User: The target is large ribosomal subunit protein uL18 from Clostridium botulinum.

Target sequence: MFKKVDKKASRTKRHLRVRKKVFGTPDRPRLSVFRSEKNIYAQIIDDVNAVTIVAASSLDKEFSTNGGNKEGAKLVGAAVAKKAIEKGITEVVFDRGGYVYHGRVQELAEGAREAGLKF

Starting antibody Fv, numbered sequentially along each chain: VH: EVQLVESGAEVKKPGSSVKVSCKASGDTSDNPIFSWVRQAPGQGLEWMGGIVLGIDYTNYAQKFQGRVTITADESTSTAYMELSSLRSEDTAVYYCARKEATTIGPFRPVISFGVWGQGTTVTVSS VL: QSALTQPASVSGSLGQSVTISCTGSSSINIGYNDVSWYQQHPGKAPNLMIYDTNRASGVSNRFSGSKSGNTASLTISGLQAEDEADYYCSSIEGKKYTVFGGGTKLTVL

Folding the sequences together gives this model.
């Protein structure tokens, strides 16, 4: 029986399918999420010009946060949202990165919304 | 491999409109980005605007706002550029070009116009 | 005029090097936005040569790109007759508008 599934390749295929419906523009950029076992990352991306406008992660020196839990993910979401708002971005398209909208991914999104991003 | 084929040359009268097509083949991207760039005789390249297929996003150079309309048909992978109220100064070669993202190092994409159509000559006779 | 300024022409002798500059106005930050370089021979569509500071696939290593401050530079070494063409830089103005420089005619002497 063929039992091994390449989790990275499977997530990549899901992420490509999500990208078809989620595309960042200069006026409504894409909030992209990537997570690992211990860390979580957020970027706000203009896909038209291939520019990362702002980014935040649990590895950022000023946060000293635990990216492996929901509380840390929420702080990363708030941080990326505050950076975006400082640059005049108030609306994004959320890209859950092929992850289920749950747990740390969901908390990151909630943190961004609470900090003022609309999506 | 992506190839762009444009519609044939056109001769137009002042005050009329022209619509140029650009058909893409070999493009597997879900949201390809096409631009229109024109070049008057003896002059430089001038970006007119672009469209992202798969979403409803167009962007026009300020100079052409109100005169240019860029549309697309996803089922045929074809982009269209219509320029209205033509003047003799609009005599030019009209290129379509596809933006391509190339990654430099980890997670640093760079956008450039990697594929160009052959150009469509539009002549506006006075 | 364009927000990207290029010299109208440059010339160099066979085997020598030339550099073509592309300077952004106050409305363009070349250090923030990528720049790209295109070669165009008469009667033909433009051809991508440099994306930001890297050579496009298939482009000779005689071509190199660099950036310093708000100026990008295309350097062509070991000039050959076929390098005689028009060269354009391109970048983003106002975070969403593509612009091209006015173009530089390279003459190989």

Reply: Every structure and binding effect described here is computed, not measured.

User: What happens to binding if we go with VH p.Asp30Arg/p.Tyr57Phe?

Reply: Predicted binding gets weaker. In the starting design, VH Asp30 rests against target Lys20, and VH Tyr57 against target Thr25, Pro26 and Val48. Arginine may repel that lysine, while phenylalanine lacks tyrosine's hydroxyl. No reliable pose emerges, and neither change can be singled out. The start remains the incumbent.

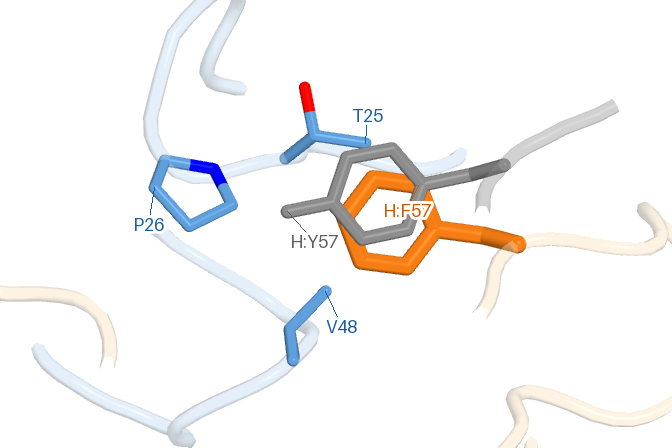
VH p.Tyr57Phe, with the old side chain gray, the new one orange, and target Thr25, Pro26 and Val48 blue. The close-ups each come from a single predicted structure, whose polar contacts are dashed; a bond that most other predictions lack is treated as absent in the text.

User: Is VH p.Tyr57Ser with VL p.Ile92Ala/p.Lys96Tyr likely to make the binder stickier?

Reply: No, it is predicted to be less sticky, so the incumbent stays. The changes remove the VH Tyr57 ring, shorten VL Ile92 where it meets target Asn49, and take away the charge behind VL Lys96's salt bridge to target Asp27. Any of these could matter, but the new contacts are too uncertain to read.

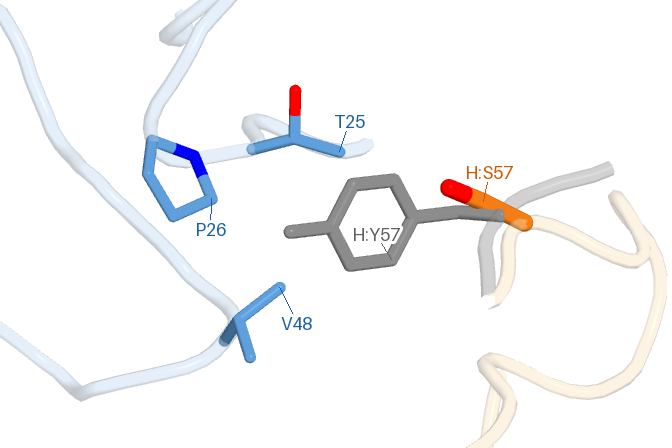
VH p.Tyr57Ser, overlaid on the incumbent's pose beside target Thr25, Pro26 and Val48.

User: Gain, loss or no change from VH p.Asp30Lys/p.Ile55Val/p.Tyr57Leu?

Reply: A predicted loss, and the changes are dropped. Lysine brings a like charge near target Lys20, valine trims a side chain lying against target Phe23, and leucine replaces a flat ring with a branched shape. Repulsion and poorer packing are plausible, though there is no dependable pose to check.

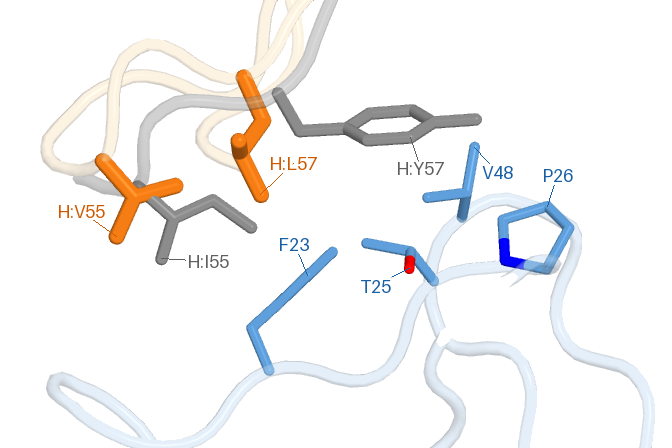
VH p.Ile55Val/p.Tyr57Leu, overlaid on the incumbent's pose with target Phe23, Thr25, Pro26 and Val48.

User: What happens to binding with VL p.Ile92Leu?

Reply: It is predicted to improve, making this the new incumbent. Leucine sits against target Asn49 as isoleucine does, while the backbone of VL Lys95 loses its hydrogen bond to that residue. Moving the side chain's branch outward may ease the fit, but the contacts don't explain the gain.

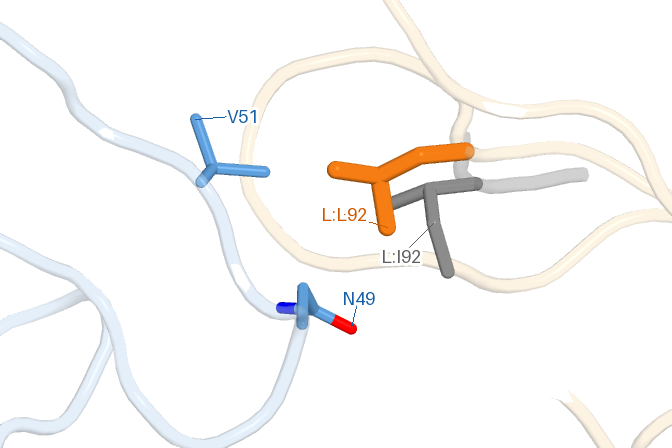
VL p.Ile92Leu beside target Asn49 and Val51.

User: Is VH p.Lys99Ser likely to make it stickier?

Reply: No, it is expected to be far less sticky, so lysine stays. VH Lys99 hydrogen-bonds to target Asn49 and the backbone of target Val48. The variant cannot be placed reliably, but serine is probably too short to reach those partners.

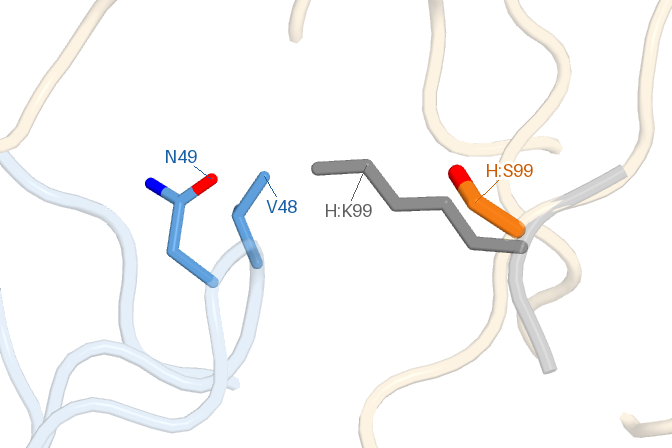
VH p.Lys99Ser, overlaid on the incumbent's pose near target Val48 and Asn49.

User: Gain, loss or no change from VH p.Tyr57Val?

Reply: A large predicted loss, leaving the incumbent in place. Tyrosine spans target Thr25, Pro26 and Val48, linking two loops. A small, branched valine presumably cannot cover that surface, although its own contacts are unresolved.

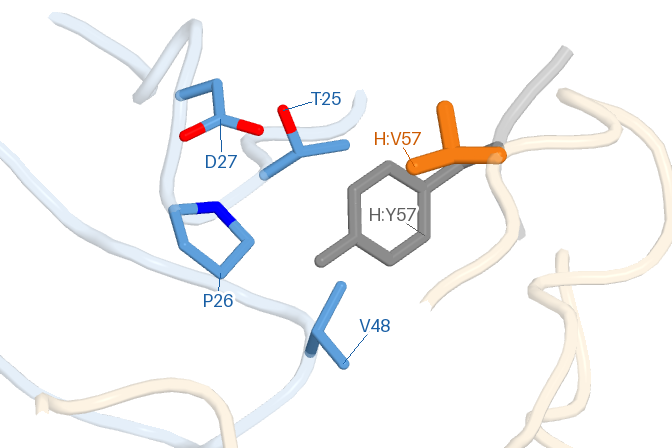
VH p.Tyr57Val, overlaid on the incumbent's pose with target Thr25, Pro26, Asp27 and Val48.

User: What happens if we go with VH p.Asp30Pro/p.Lys99Glu?

Reply: Modelled binding gets much weaker, and neither change is kept. Glutamate reverses the charge of VH Lys99 and cannot donate its hydrogen bonds to target Val48 and Asn49. Proline removes an acid near target Lys20 and may distort CDR-H1. With two changes and no trustworthy pose, the cause stays open.

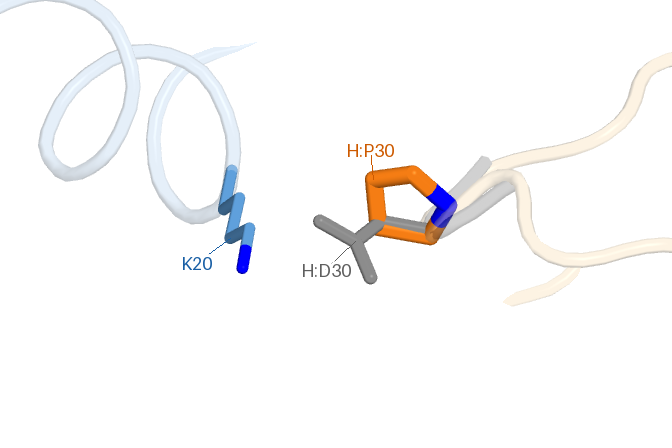
VH p.Asp30Pro, overlaid on the incumbent's pose next to target Lys20.

User: Is VH p.Tyr57Phe alone likely to make the binder stickier?

Reply: No, the prediction is far less sticky, so tyrosine stays. Phenylalanine could in principle cover the same target residues, yet no convincing pose results. This suggests that the hydroxyl matters, although the incumbent shows no hydrogen bond from it to the target that would explain why. Even a conservative change can be costly.

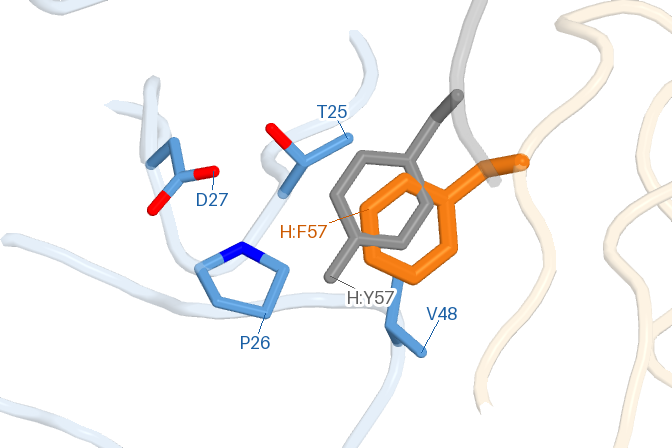
VH p.Tyr57Phe with target Thr25, Pro26, Asp27 and Val48.

User: Gain, loss or no change from VH p.Asn31Glu?

Reply: A computed loss, and the incumbent holds. VH Asn31 lies against target Phe23. Where glutamate would settle is unclear, but holding a charge against that nonpolar ring may mean shedding water for little return.

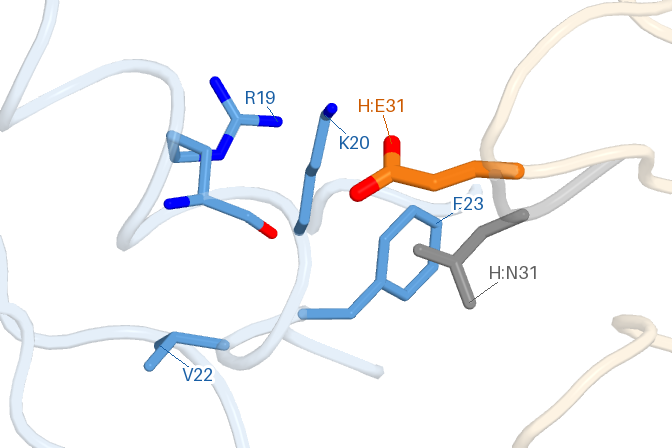
VH p.Asn31Glu, overlaid on the incumbent's pose near target Arg19, Lys20, Val22 and Phe23.

User: What happens to binding with VH p.Tyr57His/p.Lys99Phe and VL p.Leu92Thr?

Reply: It is predicted to weaken sharply, so all three are discarded. Histidine offers a smaller ring to the target patch around Pro26, phenylalanine cannot make lysine's hydrogen bonds, and threonine puts less bulk against target Asn49. The pose is uncertain and the effects inseparable, though both VH positions are also sensitive when changed alone.

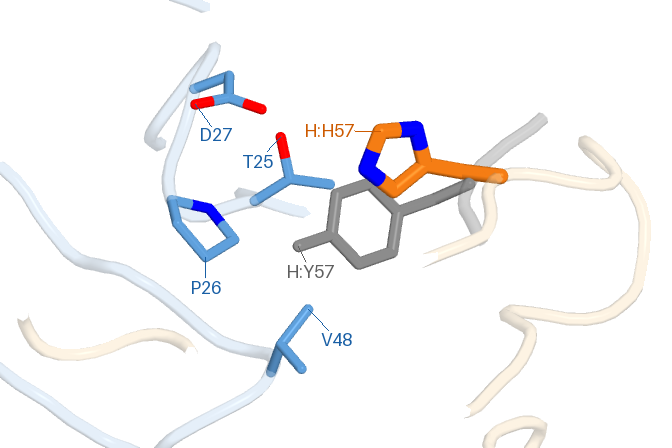
VH p.Tyr57His, overlaid on the incumbent's pose with target Thr25, Pro26, Asp27 and Val48.

User: Is VH p.Pro109Ala/p.Ile111Ala with VL p.Lys95Arg likely to make it stickier?

Reply: Yes, it is predicted to be stickier and becomes the incumbent. Both old VH residues lean on target Ala50. Now VH Ala109 only grazes it, and VH Ala111 keeps just the contact with target Asn49. VL Lys95 merely brushes target Pro26, Asp46 and Asn49, whereas VL Arg95 hydrogen-bonds to Asn49 through its own backbone. Meanwhile, VH Lys99 loses its bond to target Val48. The smaller side chains may let the loops settle differently, but no single change can take the credit.

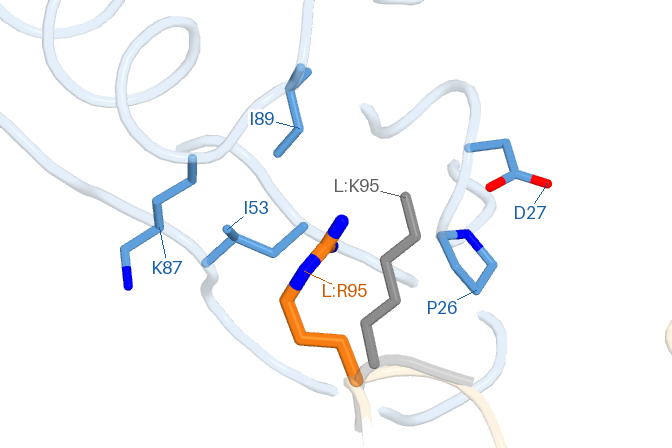
VL p.Lys95Arg with target Pro26, Asp27, Ile53, Lys87 and Ile89.

User: Gain, loss or no change from VL p.Leu92Ile?

Reply: Essentially no change in predicted binding, so leucine stays. Either side chain meets target Asn49, and a new hydrogen bond from VL Arg95 to the backbone of target Pro26 brings no clear benefit. Leucine's earlier advantage seems to depend on the surrounding residues.

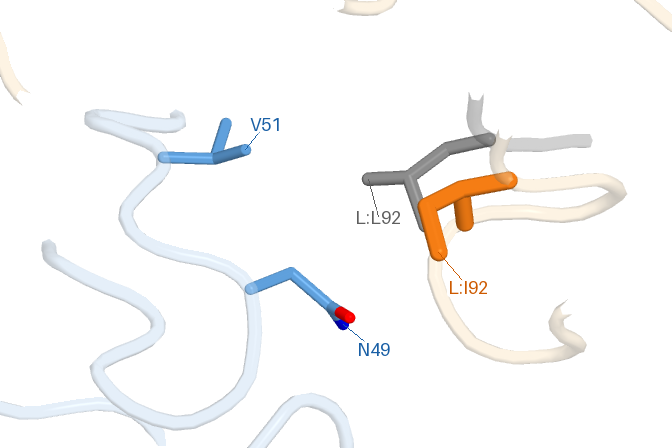
VL p.Leu92Ile beside target Asn49 and Val51.

User: What happens if we go with VH p.Asn31Tyr/p.Thr103Pro?

Reply: Predicted binding improves, and both changes enter the incumbent. VH Tyr31 keeps asparagine's contact with target Phe23, extends to target Lys20 and Lys21, and hydrogen-bonds to the latter's backbone. VH Lys99 regains its bond to target Val48, and the backbone of VH Phe107 gains one to target Gln43.

Tyrosine's broad ring and polar tip plausibly suit this loop better than glutamate's charge. VH position 103 has no consistent target contact before or after, but proline could help by shaping CDR-H3, so the gain belongs to the pair.

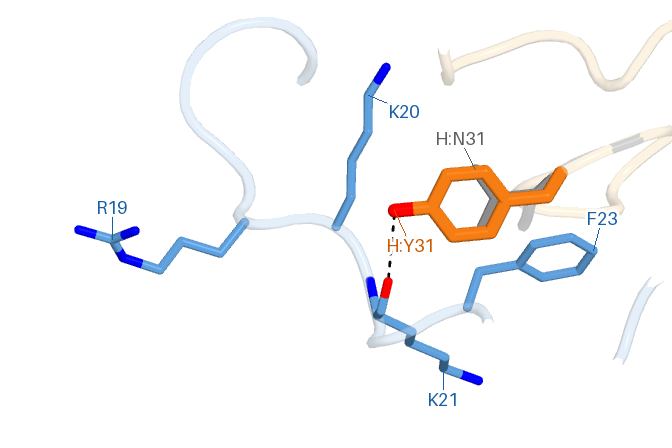
VH p.Asn31Tyr with target Arg19, Lys20, Lys21 and Phe23.

User: Is VH p.Gly54Asp/p.Phe107Val with VL p.Lys96Val likely to make the binder stickier?

Reply: No, it is expected to be less sticky, and the incumbent stands. VH Asp54 forms a salt bridge with target Lys20, which glycine hardly reaches. However, VH Val107 only skims target Gln43, giving up phenylalanine's packing against target Phe34 and Gln43 along with the backbone hydrogen bond. VL Val96 still meets target Pro26 but loses the salt bridge to Asp27, and VH Lys99 again loses its bond to target Val48. Together, these losses appear to outweigh the new charge pair.

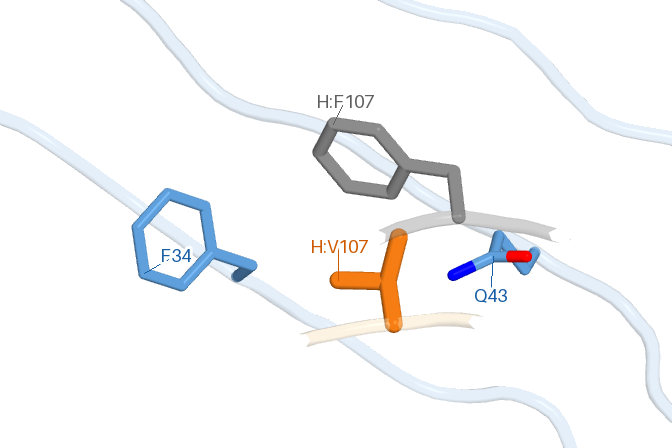
VH p.Phe107Val beside target Phe34 and Gln43.

User: Which design is best overall?

Reply: The one carrying VH p.Asn31Tyr/p.Thr103Pro/p.Pro109Ala/p.Ile111Ala and VL p.Ile92Leu/p.Lys95Arg. Its predicted binding is far better than the start's, with moderate confidence in the modelled interface.

Final sequence: VH: EVQLVESGAEVKKPGSSVKVSCKASGDTSDYPIFSWVRQAPGQGLEWMGGIVLGIDYTNYAQKFQGRVTITADESTSTAYMELSSLRSEDTAVYYCARKEATPIGPFRAVASFGVWGQGTTVTVSS VL: QSALTQPASVSGSLGQSVTISCTGSSSINIGYNDVSWYQQHPGKAPNLMIYDTNRASGVSNRFSGSKSGNTASLTISGLQAEDEADYYCSSLEGRKYTVFGGGTKLTVL

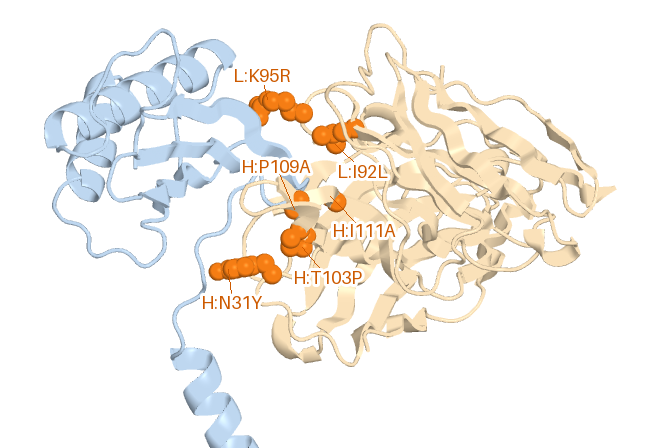
The final complex, with the target pale blue, the binder pale orange, and side chains that differ from the start as orange spheres.

User: What does this target want from a binder?

Reply: The predictions favor aromatic packing and hydrogen bonds across two target loops, Lys20 to Asp27 and Asp47 to Asn49. Single changes give the firmest support to tyrosine at VH 57, spanning both loops, and lysine at VH 99, a long donor reaching target Val48 and Asn49.

Contacts and combined changes also favor VH Tyr31 alongside the hydrophobic VH Ile33, Val52 and Ile55 around target Phe23, an aromatic VH Phe107 against target Phe34 and Gln43, and a positive VL Lys96 opposite target Asp27. Near target Asn49, leucine or isoleucine serves at VL 92 once VH Ala109, VH Ala111 and VL Arg95 are present. Those three are supported only as a group, and VH Pro103 only together with Tyr31.

The predictions argue against replacing VH Tyr57, even with phenylalanine, giving up VH Lys99, or putting glutamate at VH 31. More tentatively, they discourage a positive charge or proline at VH 30, and trading several established contacts for one new salt bridge.